# Substitutions in a minibinder against a techylectin-5A-like protein

A histidine, set in a loop between a cysteine and an asparagine, marks the site examined on a techylectin-5A-like protein from Neoheterodontei. The site consists mostly of loops, with two tyrosines and two serines in helices.

Target sequence, possibly a single domain of the protein: MDTGNGGWTIIQRRTSYSDFHKTWTEYKNGFGAVDGNYWLGNDNIATLTGLGNYTIRFDLYDQSNVHTYAVYSTFSITDESQKYRLTVSGYSGDAGDDFSSHSGMMFTTEDEDNDIAENTNCAKYYNGGWWFSNCHNANLNGEYGSTESGHGIMWYSVTGLTQSLSVTEMKIKRT

Starting binder, 63 residues: DLLEHNKRFARVLRRVLGEEFAGGDPAAREEAHYRIQRMFARYPDDVLEDAAKIEAAIRRLLQ

Predicted complex (target, then binder):
């Protein structure tokens, strides 16, 4: 897991248009290219974060190439039997805290609805797999380049509802 | 349980926004929803276990 990147393991990257509207099984196993648009796989993330305490870092670039970041000193997800339920806390950074409100949520995909939104599968409506609530304040697996309210690669404090991030990276490191 | 706390917060938020934005601008209500939902994680368990305390907190944010 230690690849020489300062001990960071990349779990997600967005750099260009790519289809992240994937199924439960695809998010479970991972998809994309390790040097491009990428999702590590929920089983792999759960295995790693079950071994000890992990820090997660988000690096975010808006469409003007302005960089912001968020760091959470505690990050883990459960295994599949508990739907990869997220635990996250300990925010620092300059992106604004739009991920803590997702803590405690299970993972949702278009074909497996575990969110808390009544009458809506958030993943079907907003694209991507994510720890949706009702529905989200952040969704880095959203539709690349979308200007529809809430549909893009969204971090509310950076993008608002109608902009989409141009580059994202999610990475974890054992604390 | 954060799942149950978030469910309670979301339910109270939907009700309060329905009252405060009745007949109002749907875009303004949507923006308020996103702005306030992100604050869920800032509240301690004793607030999140009590719908009346959640409502008071949400109404304070709307002022």
């Amino acid at each position: 897991m230690d690849t020489g990147n300062g001990g960071w393991t990349i779990i997600q990257r967005r750099t260009s248009y790519s289809d992240f509207h994937k199924t439960w099984t695809e998010y479970k196993n991972g998809f994309g290219a390790v040097d491009g648009n990428y999702w590590l796989g929920n089983d792999n993330i759960a295995t790693l974060t079950g071994l000890g305490n992990y820090t997660i870092r988000f690096d975010l670039y808006d469409q003007s190439n302005v960089h912001t970041y968020a760091v959470y000193s505690t990050f883990s997800i459960t295994d599949e039997s508990q739907k990869y339920r997220l635990t996250v806390s300990g925010y620092s950074g300059d992106a604004g805290d739009d991920f803590s409100s997702h803590s405690g949520m299970m993972f949702t995909t278009e074909d497996e609805d575990n969110d808390i939104a009544e009458n809506t599968n958030c993943a079907k409506y907003y694209n991507g797999g994510w720890w949706f609530s009702n529905c989200h304040n952040a969704n880095l697996n959203g539709e690349y380049g979308s200007t529809e309210s809430g549909h893009g690669i969204m971090w509310y404090s950076v993008t608002g509802l109608t902009q989409s991030l141009s580059v994202t990276e999610m990475k974890i490191k054992r604390t | 349980d954060l799942l149950e706390h978030n469910k309670r917060f979301a339910r109270v938020l939907r009700r309060v926004l329905g009252e405060e934005f009745a007949g109002g601008d749907p875009a303004a209500r949507e923006e308020a929803h996103y702005r306030i939902q992100r604050m869920f994680a800032r509240y301690p368990d004793d607030v999140l276990e009590d719908a009346a305390k959640i409502e008071a907190a949400i109404r304070r944010l709307l002022q």

All structures and outcomes here were computed, not measured in a laboratory. Each trial was made on the running best and compared with it.

## Trial 1: R38M

Binder Arg38, in helix 2, had no assignable contacts because the starting design lacked a reliable pose. Methionine there was predicted to bind worse. The variant had no reliable pose either, so contacts could not explain the loss.

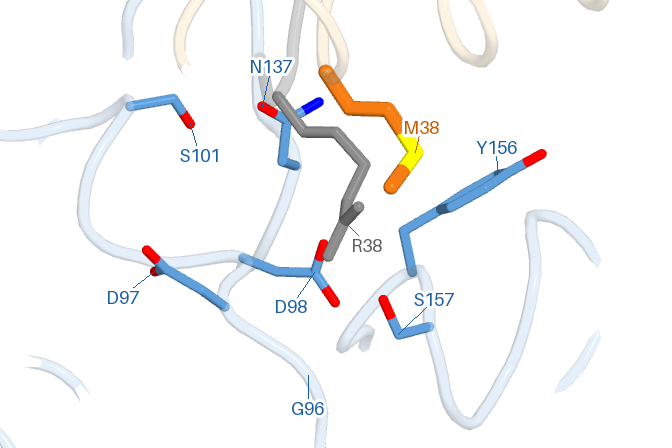
R38M near target Asp97, Asp98 and Asn137, with the old side chain gray, the new one orange and target residues blue. In every panel, a dashed line is a polar contact in that particular model; the text goes by what most predictions agree on, which may be fewer bonds.

## Trial 2: R14M

Binder Arg14, in helix 1, likewise had no defined contacts. R14M gave a predicted gain and became the running best. The design now settled into a pose, with Met14 grazing target Asn134. So light a contact explained little, and removing the positive charge may have mattered more.

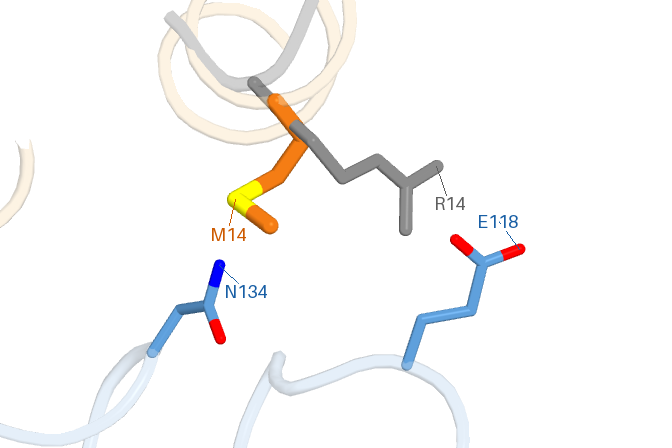
R14M with target Glu118 and Asn134.

## Trial 3: D1M and R35Q

Binder Asp1, at the N-terminus, brushed target Arg85, while Arg35 in helix 2 brushed target Tyr156. Together the substitutions were predicted to be deleterious. The pose became uncertain, and neither charge removal could be blamed individually.

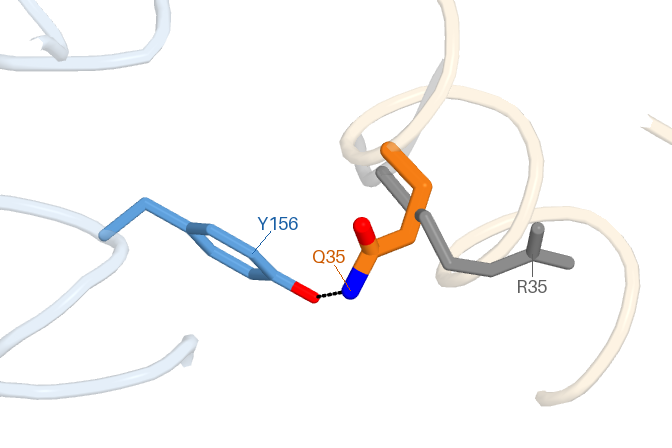
R35Q with target Tyr156.

## Trial 4: Y34V

Binder Tyr34, in helix 2, hydrogen-bonded to target Tyr126 and lay against His136, Met154, Tyr156 and Leu161, while its backbone bonded to Asn137. Valine caused a large predicted loss. No dependable pose remained, probably because a short, branched side chain could neither fill this pocket nor supply the hydroxyl.

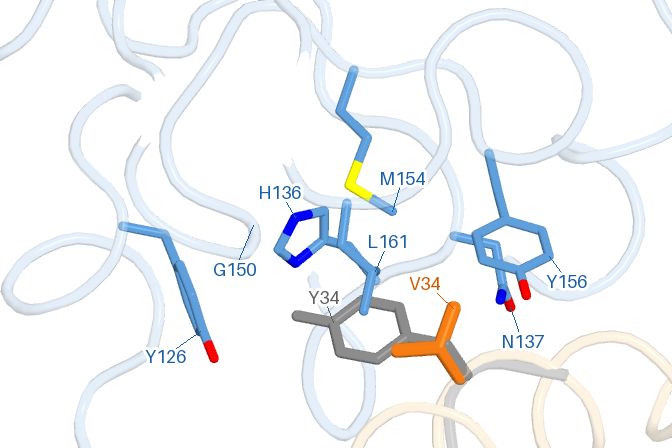
Y34V laid onto the earlier design's pose, among target Tyr126, His136, Met154, Tyr156 and Leu161.

## Trial 5: E31R

Binder Glu31, in helix 2, formed a hydrogen bond with target Tyr156. With arginine, the modelled interaction got weaker. The binder's placement became unclear, plausibly because arginine cannot accept a hydrogen bond from a tyrosine hydroxyl as a carboxylate can.

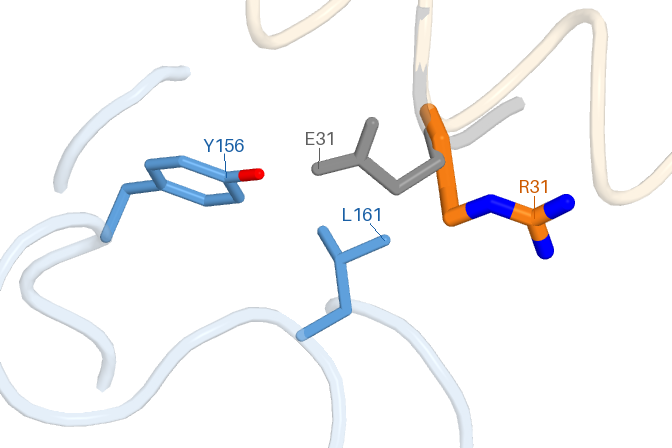
E31R with target Tyr156 and Leu161.

## Trial 6: N6H

Binder Asn6, in helix 1, bonded to the backbone of target Ser101 and rested against Met105 and Ile116. N6H was predicted to be beneficial and was carried forward. His6 kept both nonpolar neighbors but bonded to the backbone of Ser103 instead. Elsewhere, binder Glu31 gained packing against target Tyr156 and binder Gln37 against Asn137, while binder Leu3 left Met105. The ring may have suited the nonpolar patch better while still offering a polar nitrogen.

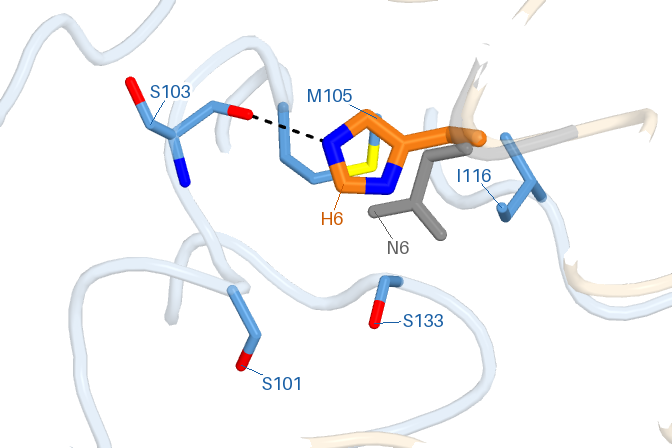
N6H with target Ser101, Ser103, Met105 and Ile116.

## Trial 7: E30Q

Binder Glu30, in helix 2, hydrogen-bonded to target Ser149 and leaned on Leu161. The glutamine variant was predicted to bind far worse. It could not be placed with confidence. Since the two side chains are similar in size, the charged carboxylate was probably the important feature.

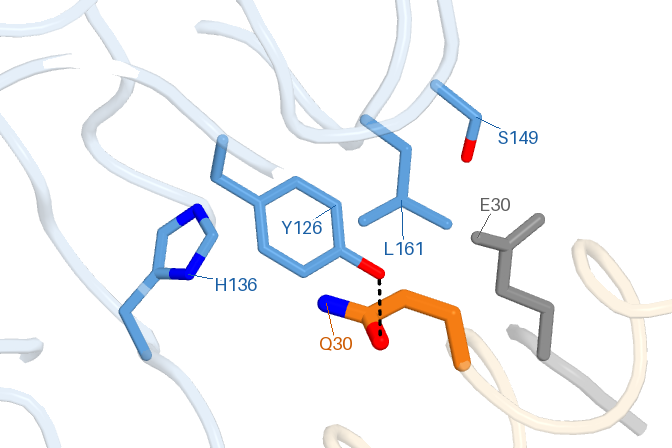
E30Q with target Tyr126, His136, Ser149 and Leu161.

## Trial 8: R35F and A41V

In helix 2, binder Arg35 skimmed target Tyr156 and Ala41 sat against target Ser100. The pair produced a large predicted loss. No reliable pose was found. Valine may have crowded the serine, but its effect could not be separated from that of the phenylalanine.

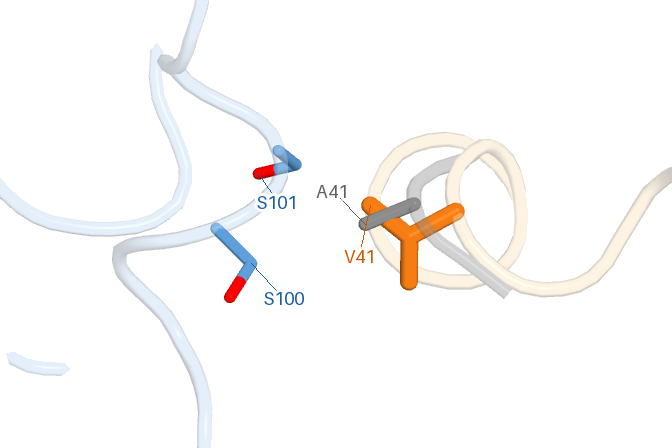
A41V with target Ser100 and Ser101.

## Trial 9: R38G

In the running best, binder Arg38 formed a salt bridge with target Asp98 and hydrogen bonds with Ser157 and the Asp97 backbone. It also lay against Asn137 and Tyr156, and its own backbone bonded to Asn137. With glycine, the modelled interaction got stronger, and R38G was kept.

Of those contacts, only the backbone bond survived. Binder Gln37 gained a hydrogen bond to target Asn137, and binder Glu31 lost its packing against Tyr156. Removing a long side chain may have let the helix sit better against Asn137, room that methionine would not have provided in trial 1.

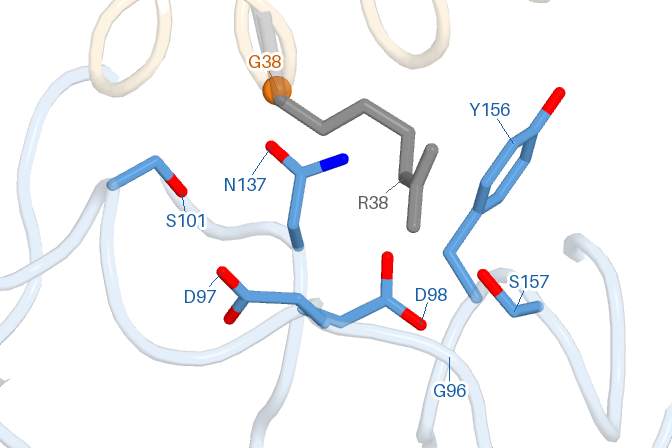
R38G with target Asp97, Asp98, Asn137, Tyr156 and Ser157.

## Trial 10: L2A

Binder Leu2, in helix 1, rested on target Gly104. Alanine was predicted to be strongly deleterious. The pose was no longer well defined. Glycine leaves the target backbone exposed, and a methyl group was probably too small to cover it.

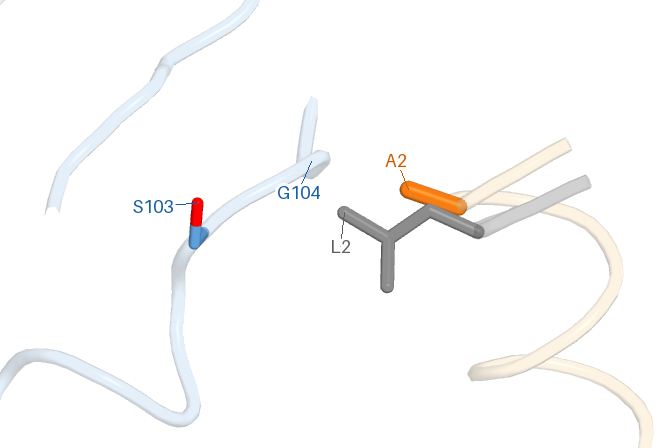
L2A with target Ser103 and Gly104.

## Trial 11: E31L

Binder Glu31 still held its hydrogen bond to target Tyr156. Replacing it with leucine made the modelled interaction much weaker. Leu31 made only glancing contact with the tyrosine. Together with E31R, this suggested that the position needed a hydrogen-bond acceptor.

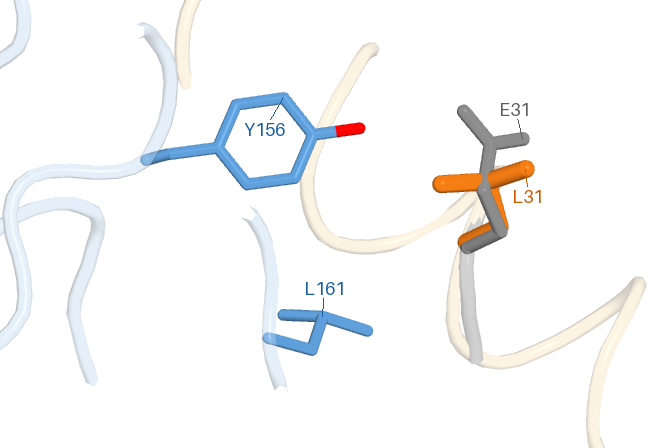
E31L with target Tyr156 and Leu161.

## Trial 12: L2I and Q37N

Binder Leu2 covered target Gly104, while Gln37 in helix 2 bonded to target Asn137 and the His136 backbone. The double variant was predicted to bind better and became the running best. Ile2 stayed on Gly104, and Asn37 kept only the bond to Asn137. Binder Ala10 newly met target Asn134, and binder Ala41 met Ser101. The helices may have seated more closely, though neither substitution could be credited alone.

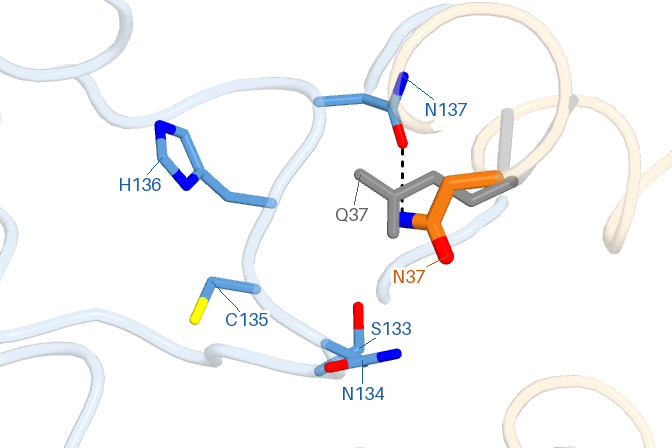
Q37N with target Asn134, His136 and Asn137.

## Trial 13: M39E

Binder Met39, in helix 2, had no persistent contact with the target. M39E was predicted to be neutral and was not kept. Glu39 also made no lasting contact, which probably explained why the added charge was tolerated.

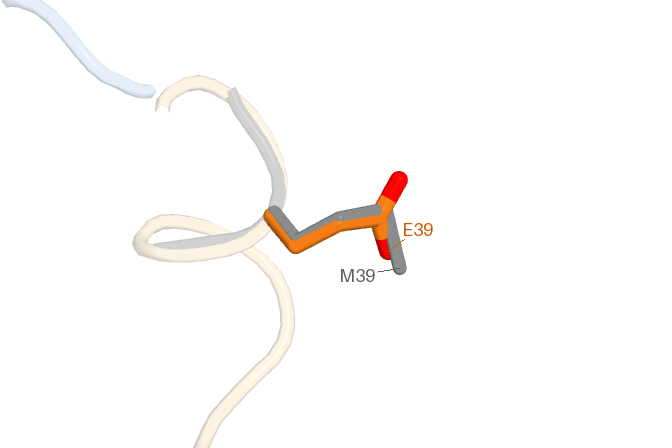
M39E, with no target residue close enough to be drawn.

## Trial 14: N37D

Binder Asn37 hydrogen-bonded to target Asn137. A large predicted loss followed its replacement by aspartate. The variant had no trustworthy pose. Glutamine and asparagine both carry a neutral amide that can donate hydrogen bonds, whereas aspartate probably pressed a poorly partnered charge against the target loop.

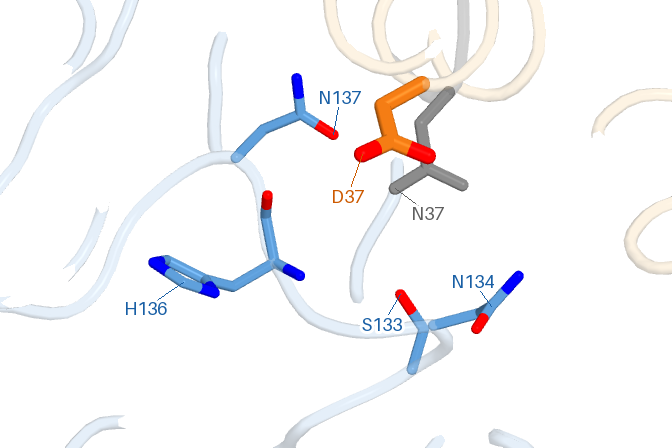
N37D laid onto the earlier design's pose, with target Asn134, His136 and Asn137.

## Trial 15: A41Y

Binder Ala41 fitted against target Ser100 and Ser101. With tyrosine, the design was predicted to bind far worse. Tyr41 touched both serines and added packing and a hydrogen bond with target Asp97. These extra contacts did not explain the loss, but the ring's bulk may have disturbed the helix's seating. The earlier variant containing A41V was consistent with a size limit.

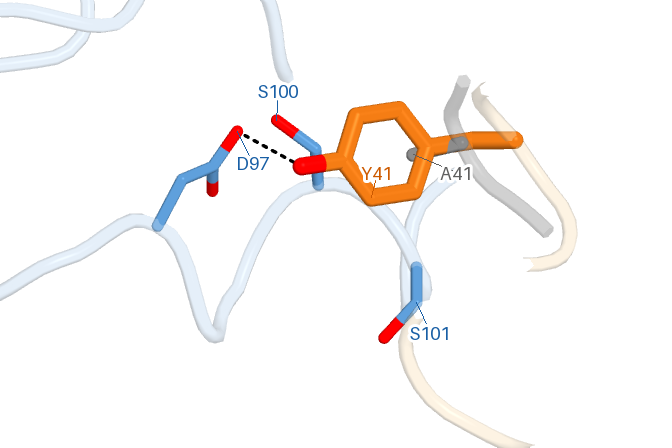
A41Y with target Asp97, Ser100 and Ser101.

## Trial 16: H33L

Binder His33, in helix 2, lay against target Asn134 and hydrogen-bonded to its backbone. H33L resulted in a predicted loss. Leucine only brushed Asn134, and its inability to form that bond was the likely cause.

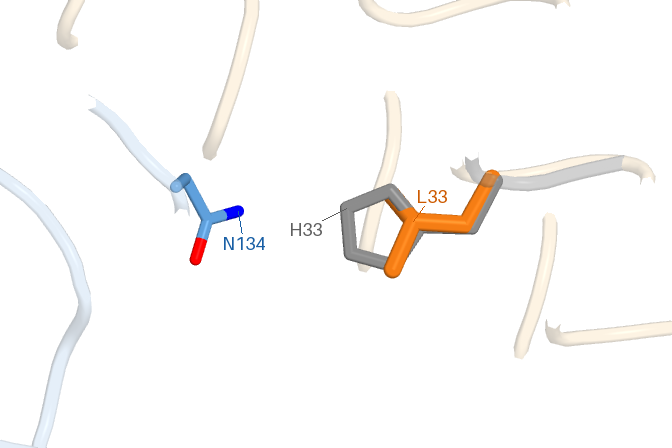
H33L with target Asn134.

## Trial 17: Y43F

Binder Tyr43, in a loop, made no sustained contact with the target. Phenylalanine was predicted to be beneficial and was retained. It too stayed off the target, so the contacts did not account for the gain.

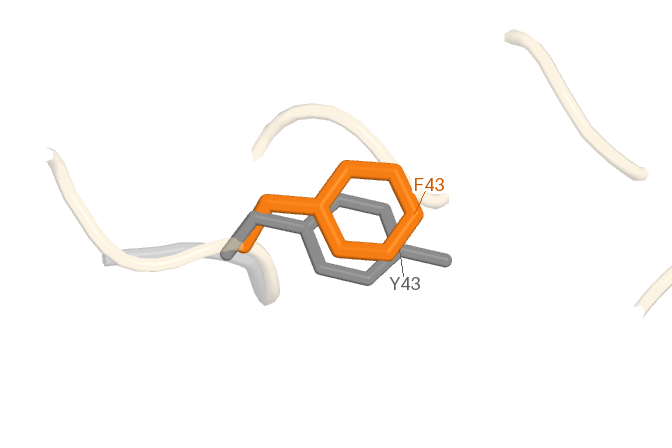
Y43F, with no target residue close enough to be drawn.

## What the predictions favor

The overall best design carried L2I, N6H, R14M, Q37N, R38G and Y43F. It had a confidently modelled interface and was predicted to bind far better than the start.

Final binder: DILEHHKRFARVLMRVLGEEFAGGDPAAREEAHYRINGMFARFPDDVLEDAAKIEAAIRRLLQ

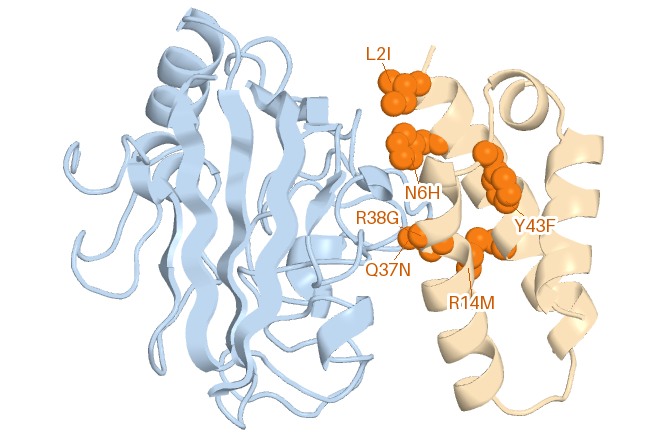
The final complex, with the target pale blue, the binder pale orange and side chains that differ from the start as orange spheres.

Helix 2 carried most of the interface. The predictions favor tyrosine at binder position 34, filling the pocket of target His136, Met154, Tyr156 and Leu161 and bonding to Tyr126. Around it, they favor glutamates at 30 and 31 for target Ser149 and Tyr156, histidine at 33 for the Asn134 backbone, and a neutral amide at 37 for Asn137. Small residues suit the close approaches, with glycine at 38 beside target Asn137 and alanine at 41 against Ser100 and Ser101.

On helix 1, they favor leucine or isoleucine at position 2 over target Gly104, and histidine at 6 against Met105 and Ile116, bonded to the Ser103 backbone. Binder Lys7, Ala10 and Phe40 also touched the target but were never varied. Met14 and Phe43 were preferred despite lacking steady contacts.

The predictions argue against shrinking binder positions 2 or 34, removing the carboxylates at 30 or 31, and placing leucine at 33, aspartate at 37 or bulk at 38 or 41. Extra contacts alone were a poor guide against this target, as Arg38 and Tyr41 both made more than the smaller residues that the predictions favored.